# Designing a minibinder against an anti-sigma factor antagonist

The target is an anti-sigma factor antagonist from Amycolatopsis.

Target sequence: MRQWPVGCRGATEIAITVRQIDDSAVVVAVRGEIDSTNAEALSGALSAALPGTARMIVDFGEVTFCGSSGLRVLVLAREACAARGTGFLVLPSPVVRRAVTMCELDRVLPLASEDETVTTRLTGHS

Starting binder: MSISEKIREFLAAQLYYAESLETSSMPPPARRRLKERLQREVEKELSEEEVEKYMRRAKKRLEGMSEDEKKEKFKEFKEAMGL

Predicted starting complex, target first:
């Protein structure tokens, strides 16, 4: 098992890590609760990781609450990726998948299946 | 409906459901924290007119559901809020 990067961001209830994989792909992993108090910091981390990236994977697998602010961050990140021709994929937690589905954003935000999530995390660690 | 409208309507529905759910199932401090979090999101995203519009819509949708449909919808909102 690869060691997690030590670059946690300082918001209470949220930890953000950024990992480069495949020379051209980045994984931005988030743990905790996303709301209006930390959404700007998350958006900033995604924006900072985007230049020079061919594929962005936003790993929300350990997100335990995703408010409207978090959904908006994901939508804006997808739009920024689309504008650059960068691939975009979300690895959801059950909380995030439910929120996206109930908000009817599942055609806007590409969510990994459970199988795809496992595969992507294993590949991203290598 | 636009992506922004979908997010705003969902947020208003979350607040409506949280007010309905919390009267029966959550300890008072946890209910207060959830409501305060949702209210902060609402204040950032919605005008007073939008809150009234979307909460009325959420109420109307629930009133149009059978008891089994209501139970399923409440389960979905609890799951989306991490409950």
């Amino acid at each position: 098992m690869r060691q997690w990067p030590v670059g946690c961001r300082g918001a209470t209830e949220i930890a953000i890590t950024v990992r480069q994989i495949d020379d051209s792909a980045v994984v931005v992993a988030v743990r905790g609760e996303i709301d209006s108090t930390n959404a700007e910091a998350l958006s900033g981390a995604l924006s900072a990781a985007l230049p020079g990236t061919a594929r962005m994977i936003v790993d929300f697998g350990e997100v335990t609450f995703c408010g409207s602010s978090g959904l908006r961050v994901l939508v804006l990140a997808r739009e920024a990726c689309a504008a650059r021709g960068t691939g975009f994929l979300v690895l959801p937690s059950p909380v995030v998948r439910r929120a996206v589905t109930m908000c009817e954003l599942d055609r806007v935000l590409p969510l990994a299946s459970e199988d795809e999530t496992v595969t992507t995390r294993l590949t991203g660690h290598s | 409906m636009s992506i922004s409208e979908k997010i705003r309507e969902f947020l208003a529905a979350q607040l409506y459901y949280a007010e309905s759910l919390e009267t029966s199932s959550m300890p008072p401090p946890a209910r207060r924290r959830l409501k305060e979090r949702l209210q902060r999101e609402v204040e950032k995203e919605l005008s007073e007119e939008e809150v009234e519009k979307y909460m009325r819509r959420a109420k109307k949708r629930l009133e149009g559901m059978s008891e089994d449909e209501k139970k399923e919808k409440f389960k979905e909102f609890k799951e989306a809020m991490g409950l």

All structures and changes in binding described here come from prediction, not measurement.

## 1. Lys6 to Glu, Glu79 to Gln

Binder Lys6 hydrogen-bonds to the backbone of target Glu104, while binder Glu79 forms a salt bridge with target Arg98. With both replaced, the modelled interaction gets much weaker, so the starting binder remains the working design. Glu6 only grazes the target, and Gln79 trades the salt bridge for a hydrogen bond. Both replacements probably worsen the charge match, but their effects cannot be separated.

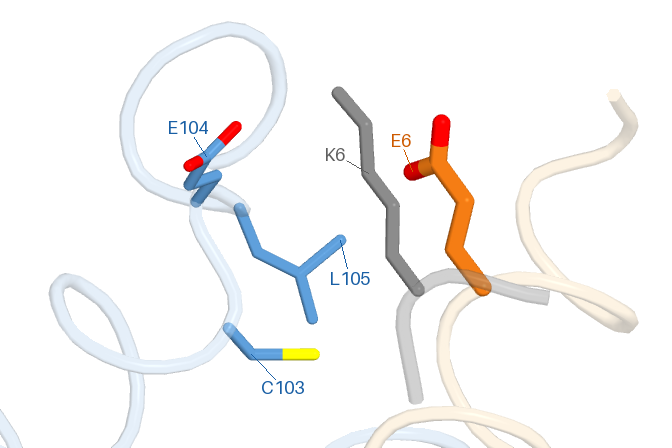
Lys6 to Glu beside target Cys103, Glu104 and Leu105, with the old side chain gray, the new one orange and target residues blue. The close-ups each come from a single predicted structure, whose polar contacts are dashed; only those that persist from model to model count as bonds in the text.

## 2. Phe10 to Leu

In the binder's first helix, Phe10 lies against target Leu71, Ala99, Met102 and Cys103. The candidate scores far below the working design and cannot be placed reliably on the target. Leucine, though hydrophobic, is probably too small to cover this patch.

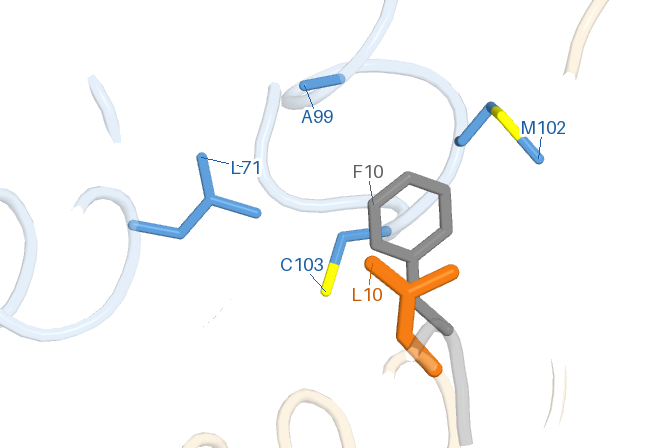
Phe10 to Leu, with target Leu71, Ala99, Met102 and Cys103.

## 3. Arg37 to Phe, Phe77 to Leu

Binder Arg37 forms salt bridges with target Glu33 and Asp35 and touches Phe65; binder Phe77 meets target Met102. This pair is greatly inferior by the score, and no dependable arrangement emerges. Losing either the charge pairs or the bulk at position 77 could be responsible.

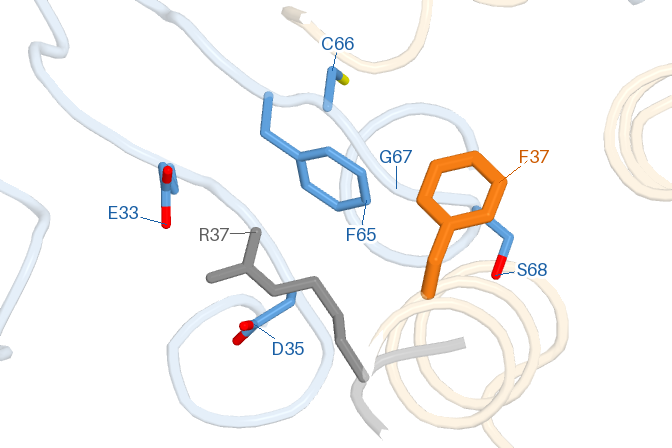
Arg37 to Phe, overlaid on the earlier design's pose, near target Glu33, Asp35 and Phe65.

## 4. Met81 to Glu

Met81, in the binder's fourth helix, just brushes target Phe65. The score is essentially unchanged, and the replacement is not kept. Glu81 is equally peripheral, which may explain why a charge is tolerated.

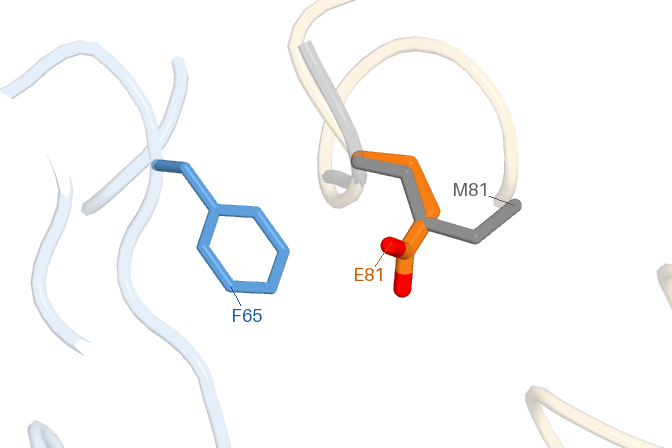
Met81 to Glu beside target Phe65.

## 5. Phe77 to Val

The only target residue that binder Phe77 contacts is Met102. With valine there, the candidate falls far below the working design by the score, and its position on the target becomes uncertain. The ring may support the binder's own fold as well as the interface.

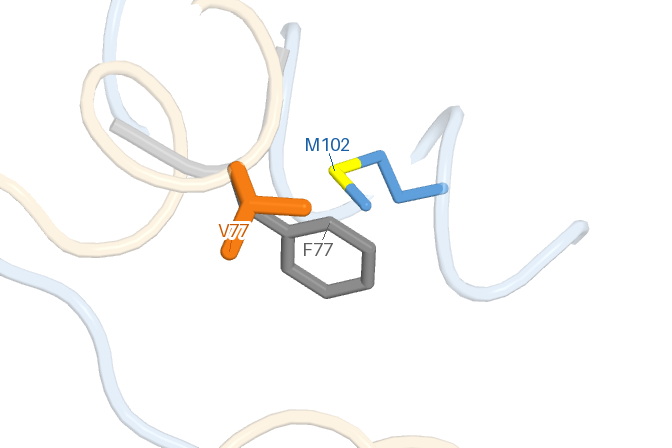
Phe77 to Val beside target Met102.

## 6. Phe77 to Val, Ala80 to Leu

Binder Phe77 rests on target Met102, and binder Ala80 sits against target Arg98 and Ala99. The modelled interaction is much weaker, with no trustworthy placement. Val77 alone does the same, so we learn only that Leu80 does not rescue it.

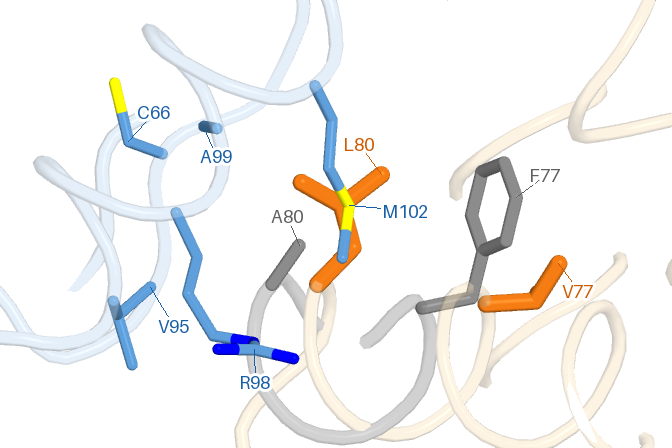
Phe77 to Val and Ala80 to Leu, near target Arg98, Ala99 and Met102.

## 7. Lys6 to Glu, Glu76 to His

Binder Lys6 reaches the backbone of target Glu104; binder Glu76 pairs with target Arg98 and touches Met102. The candidate scores far lower, and the prediction leaves its docking unresolved. Glu6 may be repelled by Glu104, and histidine gives up the negative charge facing Arg98. Either could matter.

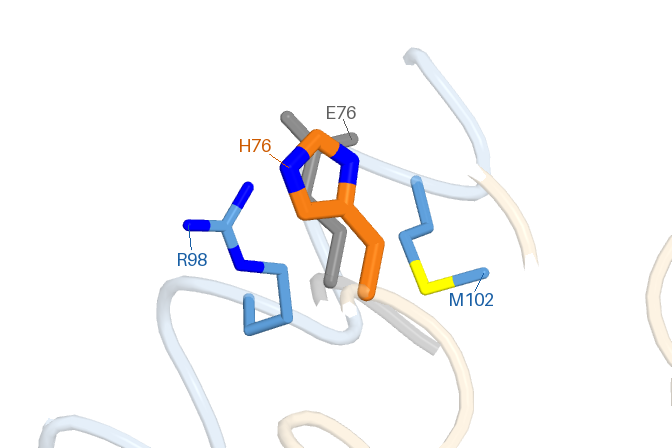
Glu76 to His, with target Arg98 and Met102.

## 8. Arg37 to His, Met81 to Phe

Binder Arg37 bridges target Glu33 and Asp35, while binder Met81 skims target Phe65. By the score, the result is far inferior. His37 hydrogen-bonds to Asp35 but makes neither salt bridge, and Phe81 now leans on Phe65. The lost charge pairs are a plausible cause, though Phe81 may contribute.

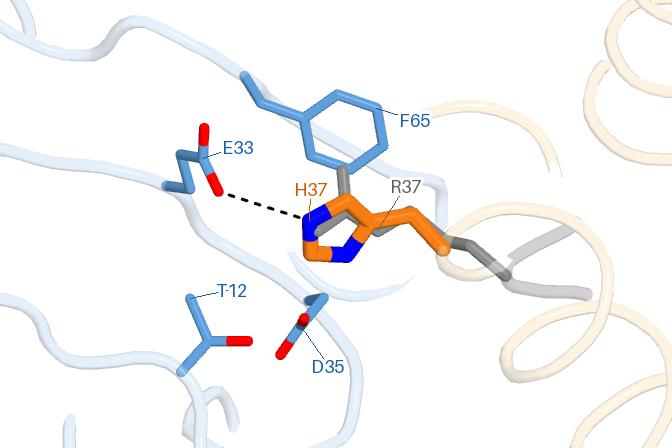
Arg37 to His among target Thr12, Glu33, Asp35 and Phe65.

## 9. Ile7 to Val

Binder Ile7 nestles among target Ser68, Leu71, Arg72, Cys103 and Leu105. Removing one carbon makes the modelled interaction much weaker. Of those neighbors, Val7 retains only Ser68, suggesting that isoleucine's extra reach is needed to fill this largely hydrophobic hollow.

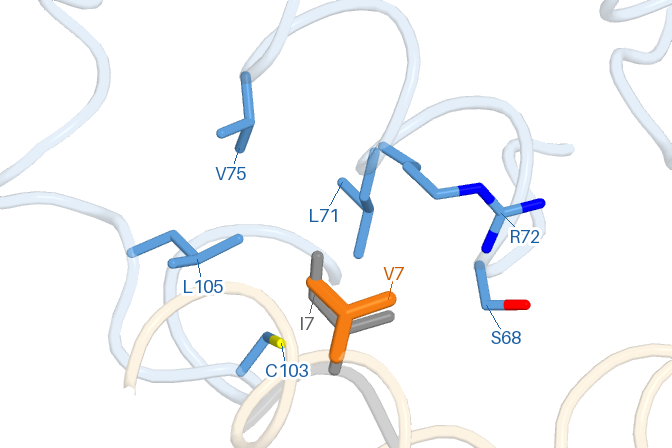
Ile7 to Val, surrounded by target Ser68, Leu71, Arg72, Val75, Cys103 and Leu105.

## 10. Glu79 to Asp

Binder Glu79 is salt-bridged to target Arg98. The shorter acid scores about level with the working design and is not adopted. Asp79 preserves the bridge, although binder Glu76 loses its own to the same arginine. Side-chain length seems to have some latitude here.

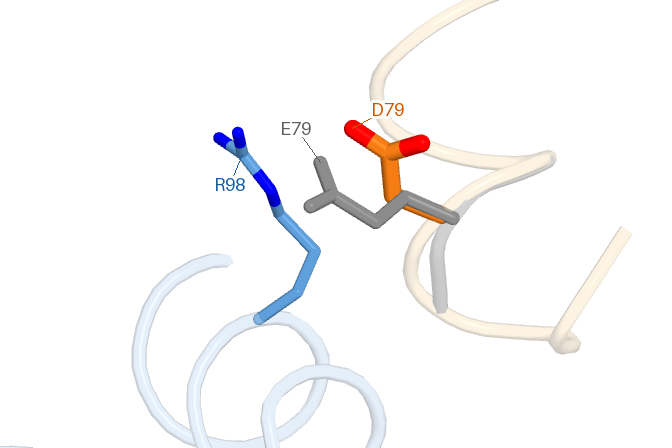
Glu79 to Asp beside target Arg98.

## 11. Glu79 to Asp, Met81 to Phe

Binder Glu79 pairs with target Arg98, and binder Met81 lies at the fringe of target Phe65. The candidate scores below the working design. Asp79 keeps its bridge and Phe81 contacts Phe65, but hydrogen bonds to target Ser68 and Ser69 shift from binder Glu41 to Glu45. Since Asp79 alone is neutral, Phe81 is the likely liability, perhaps because its bulk nudges the binder aside.

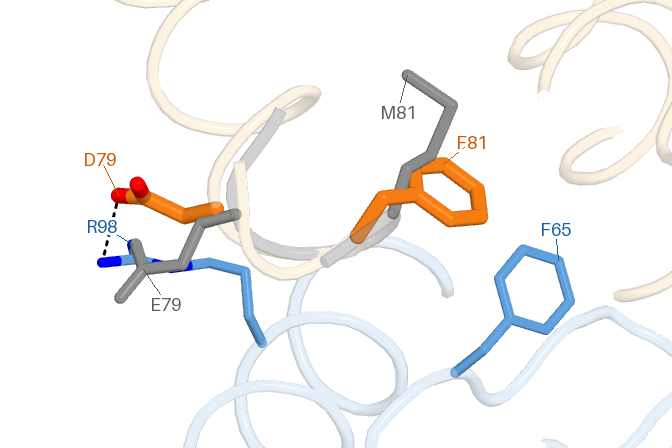
Glu79 to Asp and Met81 to Phe, with target Phe65 and Arg98.

## 12. Glu41 to Lys

Glu41, in the binder's second helix, hydrogen-bonds to target Ser36, Ser68 and Ser69, close to the like charge of Asp35. Reversing its charge leaves the modelled interaction far weaker, with no well-defined complex. Lysine could in principle pair with Asp35, but it cannot accept hydrogen bonds as a carboxylate does, and that role probably matters more.

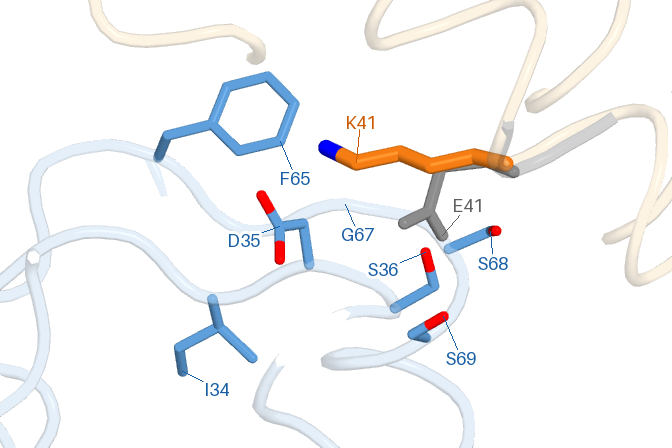
Glu41 to Lys, overlaid on the earlier design's pose, near target Asp35, Ser36, Ser68 and Ser69.

## 13. Ser4 to Leu, Lys44 to Ser

Binder Ser4 hydrogen-bonds to target Arg72, and binder Lys44 makes only glancing contact with target Ser36. The modelled interaction gets stronger, and this candidate becomes the working design. Leu4 settles against target Leu76, while Ser44 stays marginal. Elsewhere, binder Gln14 gains a hydrogen bond to target Ser68, and binder Lys6 lets go of target Glu104. The new leucine contact is a plausible explanation, but neither replacement is tested alone.

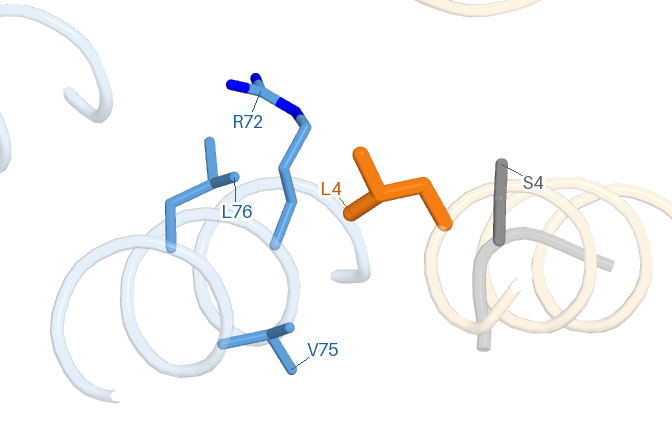
Ser4 to Leu, with target Arg72, Val75 and Leu76.

## 14. Glu79 to Met, Ala80 to Phe

Binder Glu79 and Ala80 both lie against target Arg98. Replacing them gives a candidate that is far inferior by the score. Met79 still touches Arg98 and Phe80 reaches target Ala99 and Met102, but binder Gln14 and Glu41 lose hydrogen bonds. The ring may crowd the interface, or the missing acid may be to blame.

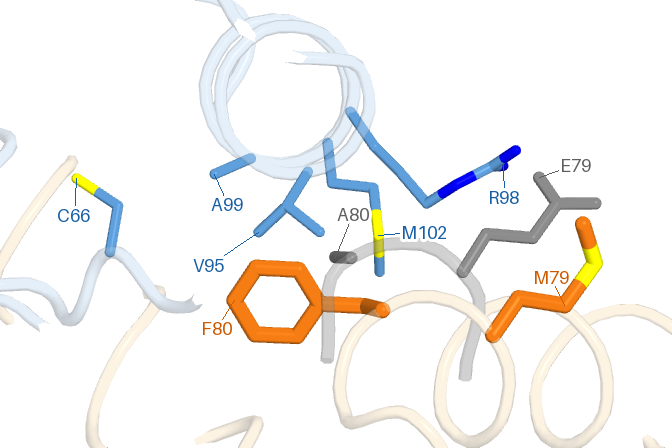
Glu79 to Met and Ala80 to Phe, near target Arg98, Ala99 and Met102.

## 15. Ile3 to Leu, Ala80 to Glu

Binder Ile3 contacts target Val75 and Val108, and binder Ala80 adjoins target Arg98. The candidate scores far below the working design. Leu3 keeps both valine contacts, while Glu80 extends to target Ala99 and Met102 without forming a salt bridge to Arg98. A charge against those nonpolar residues may be costly, though Leu3 cannot be cleared.

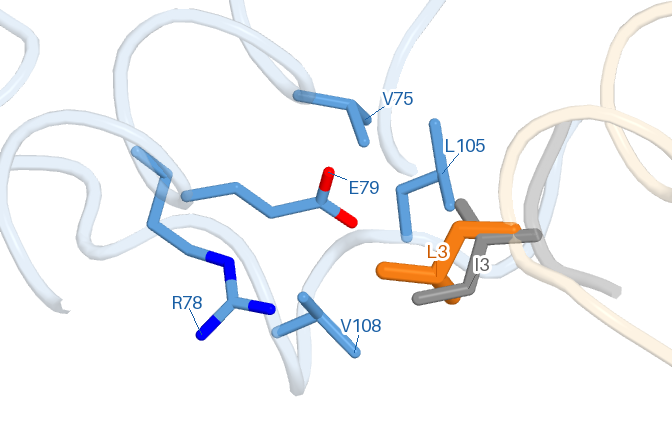
Ile3 to Leu, with target Val75, Leu105 and Val108.

## 16. Lys6 to Arg

In the working design, binder Lys6 touches target Cys103. The arginine candidate is superior by the score and is carried forward. Arg6 keeps that contact and restores the hydrogen bond to the backbone of target Glu104. Its longer side chain, with more hydrogen-bond donors, probably reaches the backbone more easily.

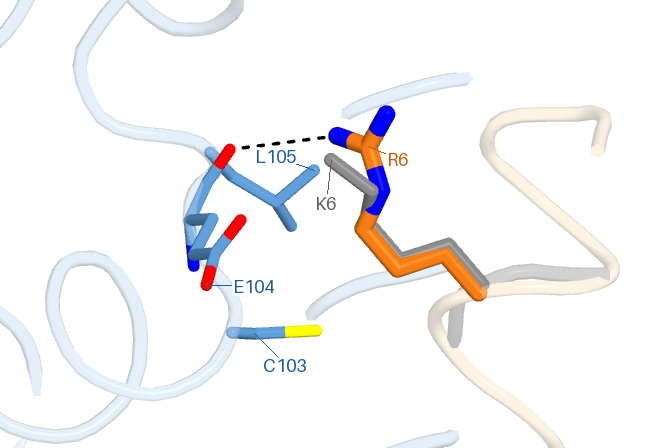
Lys6 to Arg beside target Cys103, Glu104 and Leu105.

## What this target wants from a binder

The best design combines Ser4 to Leu, Lys6 to Arg and Lys44 to Ser. It scores far above the starting binder, with a confidently predicted interface.

Final binder: MSILERIREFLAAQLYYAESLETSSMPPPARRRLKERLQREVESELSEEEVEKYMRRAKKRLEGMSEDEKKEKFKEFKEAMGL

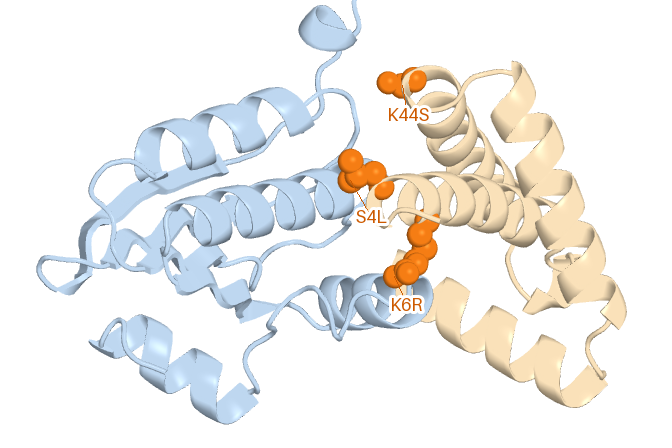
The final complex, with the target pale blue, the binder pale orange and side chains that differ from the start as orange spheres.

The predictions favor a hydrophobic face on the binder's first helix. Ile7 and Phe10 cover the target patch around Leu71 and Cys103, and shrinking either is heavily penalized. Binder Ile3 and Leu4 extend this face to target Val75, Val108 and Leu76. Phe77 is also worth keeping, although it makes no clear target contact in the final model.

Around that core, the predictions favor matched polar groups: binder Arg6 at the backbone of target Glu104, Arg37 opposite target Glu33, Glu41 accepting hydrogen bonds from target Ser36, and acids at 76 and 79 facing target Arg98. Binder Glu45 pairs with target Arg72 but is never varied.

They argue against lysine at binder position 41 and, less directly, phenylalanine at 81. Candidates with an acid at 6, a larger residue at 80 or no arginine at 37 also score poorly, but each carries a second replacement, so those cautions are tentative.